Q: The target is a bacterial NIPSNAP family protein, and the site spans two helices and the neighbouring strands and loops. The binder is an antibody Fv.

Target sequence: MYQLRIYKVNPEKREAFHDRFKNHAMRIMQKYEFSMVAMWESFTEHDLEFIYILDWPDIETMKIQWEAFLADQEWIDIKKKMDLDIGEPVLQVTDRILNPIEYSPISTIQVP

Starting antibody: VH: QVQLVQSGAEVKKPGSSVKVSCKASGGRSRNNYISWVRQAPGQGLEWMGSIDVNFGFTNYAQKFQGRVTITADESTSTAYMELSSLRSEDTAVYYCARTYNFRFVHWGQGTLVTVSS VL: DIQMTQSPSSVSASVGDRVTITCRASQGILKLFNWYQQKPGKAPKLLIYAVSRLDSGVPSRFSGSGSGTDFTLTISSLQPEDFATYYCQQLLPPRTFGQGTKVEIK

A model of the two together, with the target as the first chain:
Amino acid sequence: MYQLRIYKVNPEKREAFHDRFKNHAMRIMQKYEFSMVAMWESFTEHDLEFIYILDWPDIETMKIQWEAFLADQEWIDIKKKMDLDIGEPVLQVTDRILNPIEYSPISTIQVP
Amino acid sequence: QVQLVQSGAEVKKPGSSVKVSCKASGGRSRNNYISWVRQAPGQGLEWMGSIDVNFGFTNYAQKFQGRVTITADESTSTAYMELSSLRSEDTAVYYCARTYNFRFVHWGQGTLVTVSS
Amino acid sequence: DIQMTQSPSSVSASVGDRVTITCRASQGILKLFNWYQQKPGKAPKLLIYAVSRLDSGVPSRFSGSGSGTDFTLTISSLQPEDFATYYCQQLLPPRTFGQGTKVEIK
């Protein structure tokens, strides 16, 4: 199963957001064995969005690994410092569970 | 099926280094994690560290920080563990294990490293 | 590092006995907790992950329970193939194993 994440990002904080995600969030997510599928940026007339997809074996595993990641003290401290220095760049998070459809041309990720 | 094949047994002198390889076959390497776990004779399991094969991020147990280097070559599906400044207490069987979502399901056969003068 | 303390260090038991092994973490570890079985000369085998979830092909006589810092592996009716050493593992970085519990024939 896949998890779709859509962040609405304050455009004035775009560089700070990408610095935090690229240099900190990615590494810390990998420490908690997150399976990042892909990431995109989307610009609309009114919105800057950062979009990514994660791969999970099931809902319970997703909840356990997310709880561990969000409880990581380094990650908590990084978010707190950025919020104090310039304010939190992520304005809104949309989160959806995606299940593959049989006729989709994209094959599922091979796992042991 | 996923298989992990490790390099052969080694005999080393104190103060030298050892590099053990772990080749994965039959599996996909996307977001795969290789951990190294050792077991001294008659002793328990000891986690040494891990690598994210795709991104190269490593995590080491504090005990081994500064002596262990874990690397991976994605093109050959091979992970390596190098332990330096060997001591007699480093005599152990060294296992690699492929982890997926915090599960150590696939283990290599183990590599005996003997450190003696 | 988070210390994992297993109890007992060994147990002598007969086929059919109920065996209980406990593991205590030095701090809370969420549900990032596994049990392994190891036989002499073999790599460890995953039995239980996320405290209570059986790995594929593991017999239902194995069960795991616990929360916070205290965790239990139970073998409801010991079989001949269950004589082995059992390890707990916590998986918050850095990951640590318990010292092991040897289950022997009485």

How should I read the answers?

A: Every structure and binding outcome here is computed, not measured. Numbering is sequential along each chain. Antibody residues are labelled heavy or light, and all others are the target's. Each design is built on, and compared with, the best design so far.

Q: The first design changes heavy phenylalanine 57 to aspartate and heavy arginine 103 to serine. The ring lies against Arg27 and Gln30, and the arginine grazes Pro57. Is it expected to keep, gain or lose binding?

A: Likely to lose a great deal. No reliable pose emerges, so contacts cannot explain it. Losing the ring's packing or adding net negative charge against a partly acidic site could each contribute.

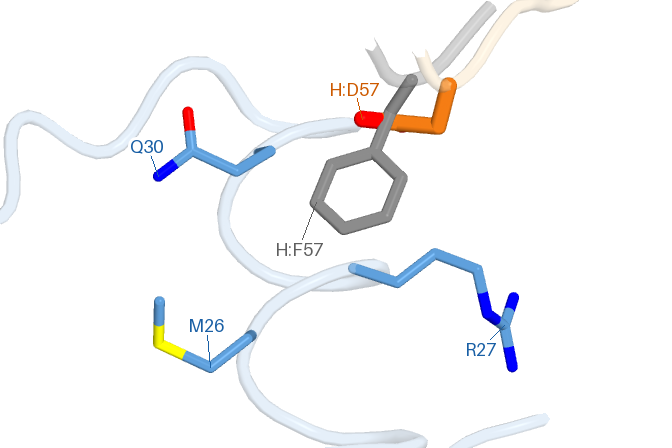
Heavy phenylalanine 57 to aspartate, overlaid on the earlier pose by Met26, Arg27 and Gln30, with the old side chain gray, the new orange and target residues blue. These views use one predicted model apiece and draw its polar contacts as dashes; the text goes by what most predictions agree on, which may be fewer bonds.

Q: Are heavy histidine 106 to phenylalanine and light lysine 31 to leucine tolerated? The histidine has no stable contact, and the lysine rests on Ile64.

A: No, predicted affinity falls. Light Leu31 still meets Ile64 and heavy Phe106 stays off the target, so the contacts leave the loss unexplained.

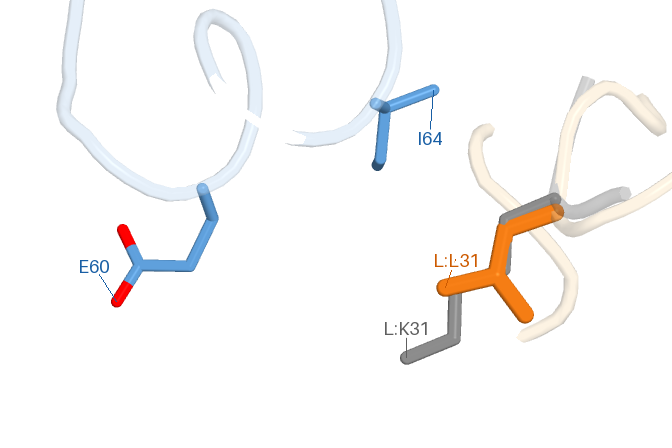
Light lysine 31 to leucine, with Glu60 and Ile64.

Q: Heavy Phe55 covers Met26 and Gln30, and light Pro93 meets Lys31 and Tyr32. Do heavy phenylalanine 55 to leucine and light proline 93 to glycine enhance binding?

A: No, predicted binding is essentially unaltered. The leucine keeps only Gln30 and the glycine loses contact, but a new hydrogen bond from heavy Asn31 to the Glu33 backbone may compensate.

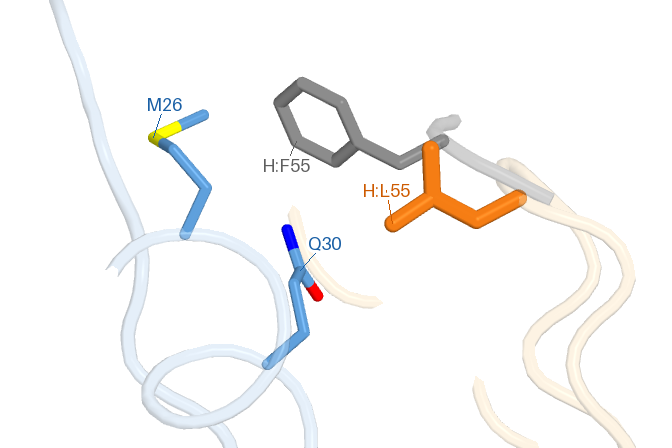
Heavy phenylalanine 55 to leucine, with Met26 and Gln30.

Q: What is expected from heavy aspartate 52 to asparagine and heavy tyrosine 100 to glutamate? The aspartate brushes Gln30, and the tyrosine brushes Glu33 and Pro57.

A: Binding is likely kept. Heavy Asn52 settles against Gln30, while heavy Glu100 only skims Glu33. Neither original residue seems to contribute much in this pose.

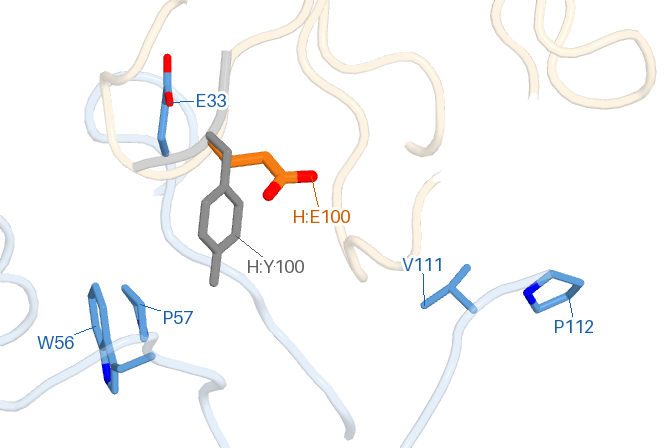
Heavy tyrosine 100 to glutamate, with Glu33, Trp56 and Pro57.

Q: Are heavy arginine 28 to lysine and heavy phenylalanine 55 to valine tolerated? The arginine has no lasting contact, and the ring sits on Met26 and Gln30.

A: No, modelled affinity drops. The lysine just reaches Gln110 through Pro112, the valine loses contact, and heavy Tyr33 loses a hydrogen bond to Gln30. Valine may be too short to reach the helix, where leucine could.

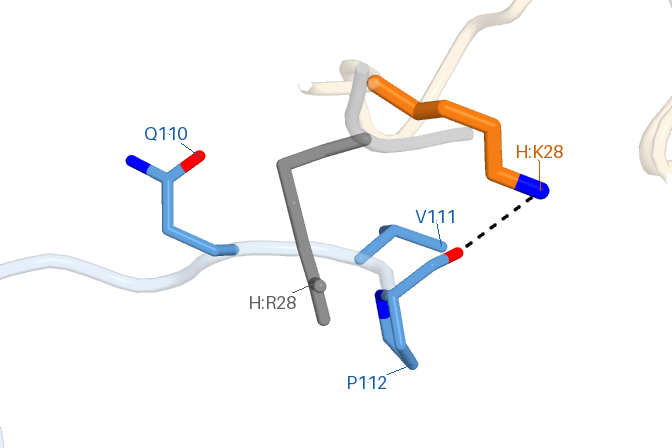
Heavy arginine 28 to lysine, with Gln110, Val111 and Pro112.

Q: Do heavy arginine 30 to phenylalanine and light leucine 92 to tyrosine enhance binding? The arginine leans on Val37, and the leucine grazes Tyr32 and Ala68.

A: No, computed binding stays similar. The phenylalanine adds Ile109 through Val111, and the tyrosine presses against Tyr32 and Ala68. However, light Leu32 leaves Ile64, which may offset the added packing.

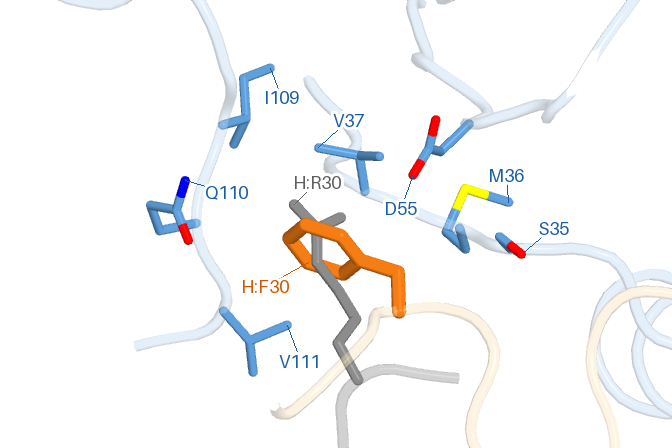
Heavy arginine 30 to phenylalanine, with Val37, Ile109, Gln110 and Val111.

Q: What is expected from light leucine 32 to isoleucine and light leucine 92 to asparagine? The first contacts Ile64, and the second skims Tyr32 and Ala68.

A: Likely a large loss. The isoleucine retains Ile64 and the asparagine only brushes Ala68. Light Arg53 loses its Glu60 salt bridge, and heavy Asn101 its backbone hydrogen bond to Glu33. Altered branching or polarity may unsettle the neighbouring loops.

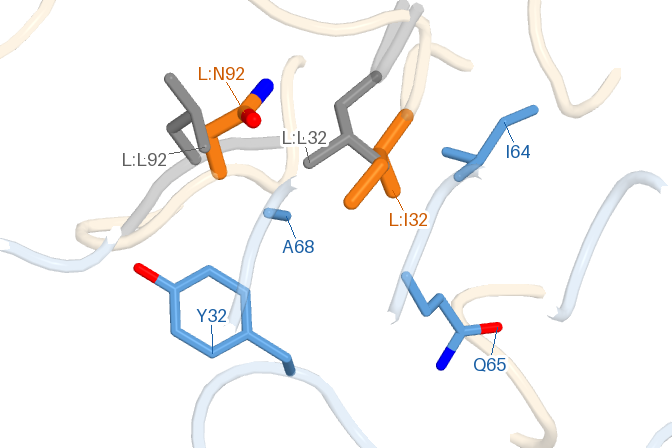
Light leucine 32 to isoleucine and light leucine 92 to asparagine, with Tyr32, Ile64 and Ala68.

Q: Are heavy arginine 28 to serine and light lysine 31 to phenylalanine tolerated? Only the lysine has a consistent contact, with Ile64.

A: No, predicted affinity declines. The ring keeps Ile64 and the serine stays clear, while heavy Arg30 leaves Val37 and heavy Phe55 leaves Gln30. Together with the leucine result, this suggests that hydrophobic bulk is unhelpful at light position 31, though neither substitution appears alone.

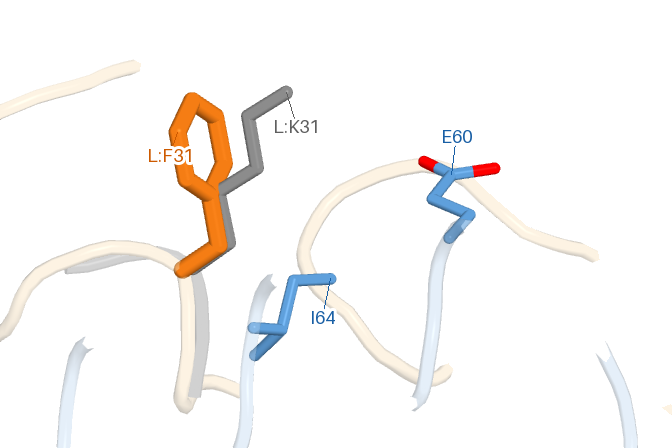
Light lysine 31 to phenylalanine, with Glu60 and Ile64.

Q: Do heavy tyrosine 33 to histidine and light leucine 30 to glycine enhance binding? The tyrosine lies against Gln30 and Glu33, hydrogen bonding to Gln30 and the Phe34 backbone. The leucine covers Glu67 and Ala68.

A: No, they reduce predicted binding. The histidine keeps Glu33 and Phe34, and heavy Ser50 takes over bonding to Gln30. Glycine has no side chain to cover the helix, a plausible cost, though either substitution could be responsible.

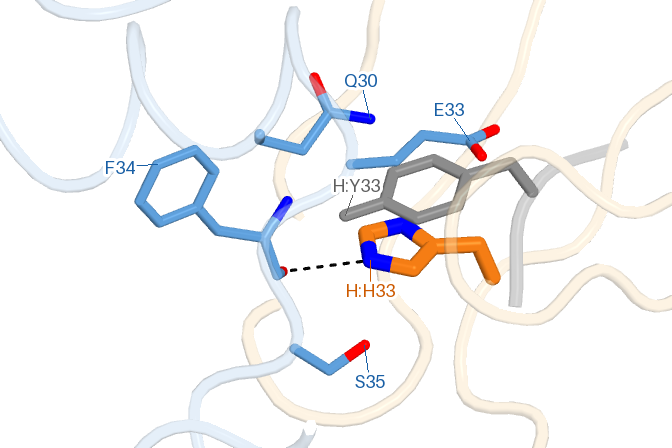
Heavy tyrosine 33 to histidine, with Gln30, Glu33 and Phe34.

Q: Now heavy tyrosine 33 to histidine comes with heavy phenylalanine 57 to isoleucine, replacing the ring on Arg27 and Gln30. Is binding expected to hold, rise or fall?

A: Likely to rise, making this the best design so far, with both substitutions carried forward. The isoleucine adds Met26, a suitable aliphatic partner. The histidine contacts Gln30 and Glu33 and bonds to the Phe34 backbone. New hydrogen bonds join heavy Ser50 to Gln30, heavy Asn32 to Ser35, and the backbones of heavy Ser29 and Val111. Smaller side chains may let the loops seat more closely. Since histidine appears in both designs, glycine becomes the likelier cause of the previous loss.

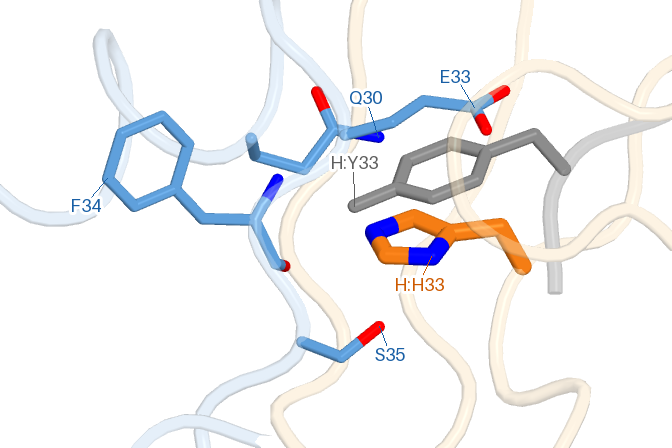
Heavy tyrosine 33 to histidine, with Gln30, Glu33, Phe34 and Ser35.

Q: Are heavy threonine 99 to serine and light lysine 31 to aspartate tolerated? The threonine hydrogen bonds to Glu33, and the lysine rests on Ile64.

A: Yes, and predicted affinity even improves, so both join the best design so far. Serine keeps the hydroxyl that bonds to Glu33, while aspartate only grazes Ile64. Heavy Asn59 gains hydrogen bonds to Gln30 and the Arg27 backbone, and heavy Tyr100 meets Trp56. The benefit seems indirect and cannot be assigned to either substitution.

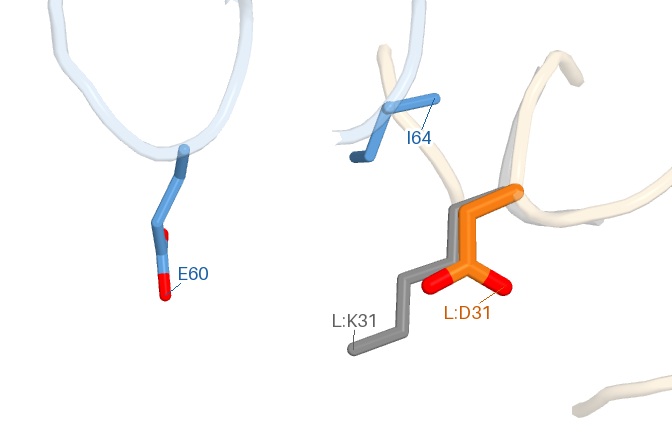
Light lysine 31 to aspartate, with Glu60 and Ile64.

Q: Do heavy glycine 27 to arginine and light leucine 32 to serine enhance binding? The glycine brushes Pro112, and the leucine sits against Ile64.

A: No, predicted binding falls sharply. The arginine merely skims Gln110, and the serine Ile64. Heavy Arg28 and heavy Ser29 lose their hydrogen bonds to the target's tail. Replacing flexible glycine may reshape that loop, while serine gives up hydrophobic packing.

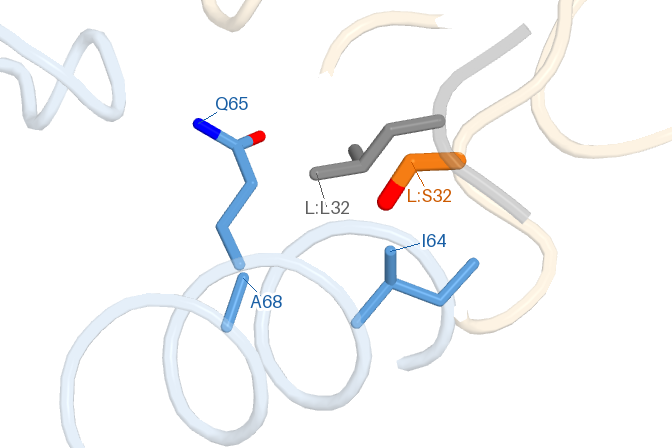
Light leucine 32 to serine, with Ile64, Gln65 and Ala68.

Q: What is expected from heavy arginine 28 to asparagine and heavy isoleucine 57 to phenylalanine? The arginine now lies along Gln110 through Pro112, bonding to the Gln110 backbone. The isoleucine contacts Met26, Arg27 and Gln30.

A: Likely a loss of binding. The asparagine has no stable contact, the ring misses Met26, and heavy Ser29 and heavy Asn32 release Val111. Arginine's reach may help hold the tail, although the two effects are entangled.

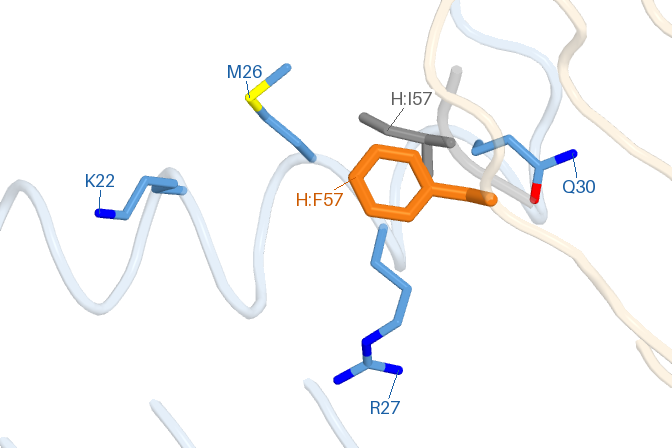
Heavy isoleucine 57 to phenylalanine, with Met26, Arg27 and Gln30.

Q: Are heavy phenylalanine 102 to tyrosine and light arginine 53 to serine tolerated? The ring nestles among Tyr32, Glu33 and Gln65, and the arginine forms salt bridges with Asp58 and Glu60.

A: No, much predicted affinity is lost. The tyrosine keeps those contacts and adds a hydrogen bond to the Tyr32 backbone, but the serine loses contact and heavy Asn59 loses its hydrogen bonds. Leaving two acidic residues unpaired is the likelier cause.

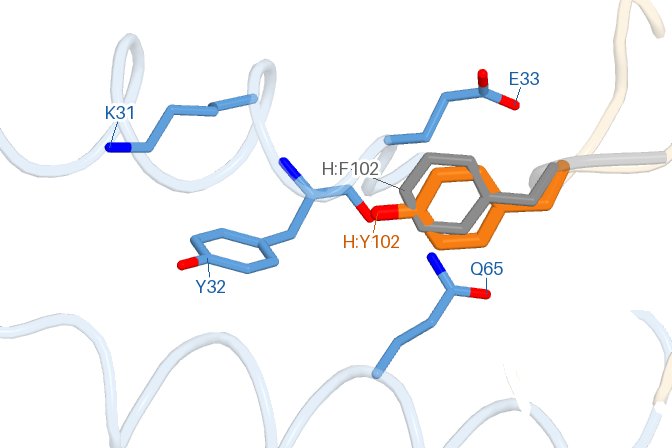
Heavy phenylalanine 102 to tyrosine, with Tyr32, Glu33 and Gln65.

Q: Do heavy phenylalanine 55 to isoleucine and heavy isoleucine 57 to leucine enhance binding? The ring now contacts Met26, Met36 and Met39, and the isoleucine contacts Met26, Arg27 and Gln30.

A: No, modelled binding is about the same. Heavy Ile55 just reaches Met26, and heavy Leu57 keeps Met26 and Gln30. Heavy Asn59 loses its hydrogen bonds, while heavy Asn101 regains one to Glu33. This patch seems to accept several sizeable hydrophobic shapes.

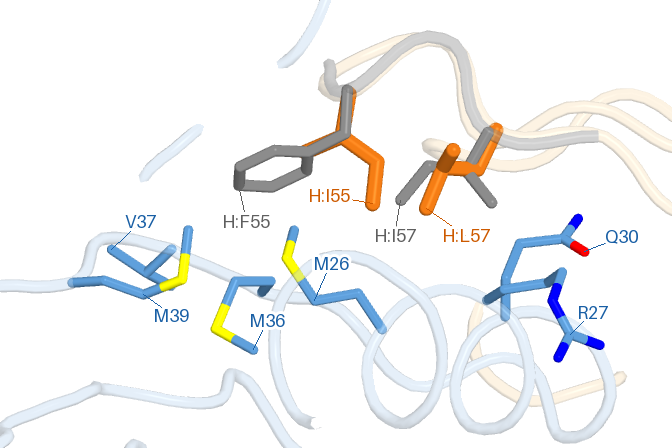
Heavy phenylalanine 55 to isoleucine and heavy isoleucine 57 to leucine, with Met26, Gln30, Met36 and Met39.

Q: What is expected from heavy aspartate 52 to asparagine and heavy asparagine 101 to aspartate? The first brushes Gln30 and Phe34. The second fits among Trp56, Pro57, Thr61 and Gln65, hydrogen bonding to Gln65.

A: Likely a large loss. Heavy Asn52 bonds to Gln30, but heavy Asp101 has only Pro57 and a backbone bond to Glu33, and heavy Arg28 loosens from the tail. The asparagine substitution appeared earlier without evident harm, so suspicion falls on heavy Asp101, which lacks an amide hydrogen bond donor and adds negative charge near Glu33 and Asp55.

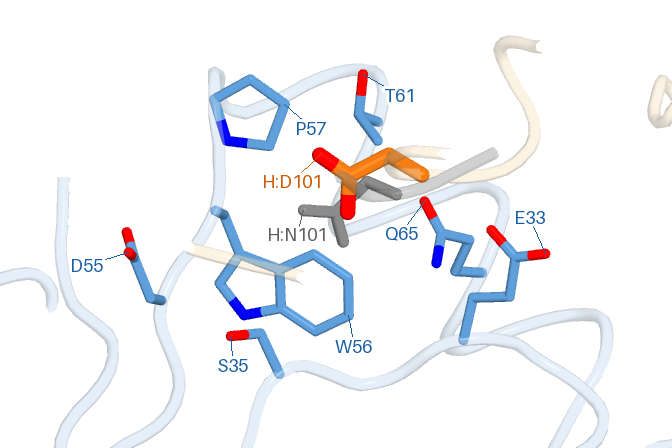
Heavy asparagine 101 to aspartate, with Glu33, Asp55, Trp56, Pro57, Thr61 and Gln65.

Q: Which design is best overall?

A: The one combining heavy His33, heavy Ile57, heavy Ser99 and light Asp31. It is predicted to bind far better than the start, with a confidently modelled interface.

Final sequence: VH: QVQLVQSGAEVKKPGSSVKVSCKASGGRSRNNHISWVRQAPGQGLEWMGSIDVNFGITNYAQKFQGRVTITADESTSTAYMELSSLRSEDTAVYYCARSYNFRFVHWGQGTLVTVSS VL: DIQMTQSPSSVSASVGDRVTITCRASQGILDLFNWYQQKPGKAPKLLIYAVSRLDSGVPSRFSGSGSGTDFTLTISSLQPEDFATYYCQQLLPPRTFGQGTKVEIK

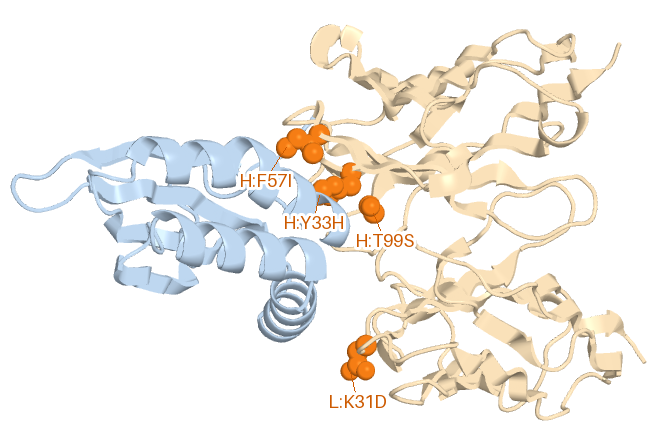
The final complex, with the target pale blue, the binder pale orange and side chains that differ from the start as orange spheres.

Q: What does this target want from a binder?

A: The predictions favor positive partners for its acidic residues: light Arg53 for Asp58 and Glu60, heavy Arg103 for Asp58, heavy Arg30 for Asp55 and light Arg95 for Glu33. Glu33 also takes a hydroxyl from heavy Ser99 and packing from heavy His33 and heavy Phe102. Neutral polar groups suit Gln30, through heavy Ser50 and heavy Asn59, and Gln65, through heavy Asn101.

They also favor sizeable hydrophobic side chains at heavy positions 55 and 57 around Met26, and leucines at light positions 30 and 32 along the helix bearing Ile64 and Ala68. The tail is held by the long heavy Arg28 and the backbone of heavy Ser29, next to flexible heavy Gly27.

With the caution that substitutions come in pairs, the predictions argue against aspartate at heavy positions 57 or 101, hydrophobic bulk at light position 31, replacing those light leucines, and removing the charge of light Arg53.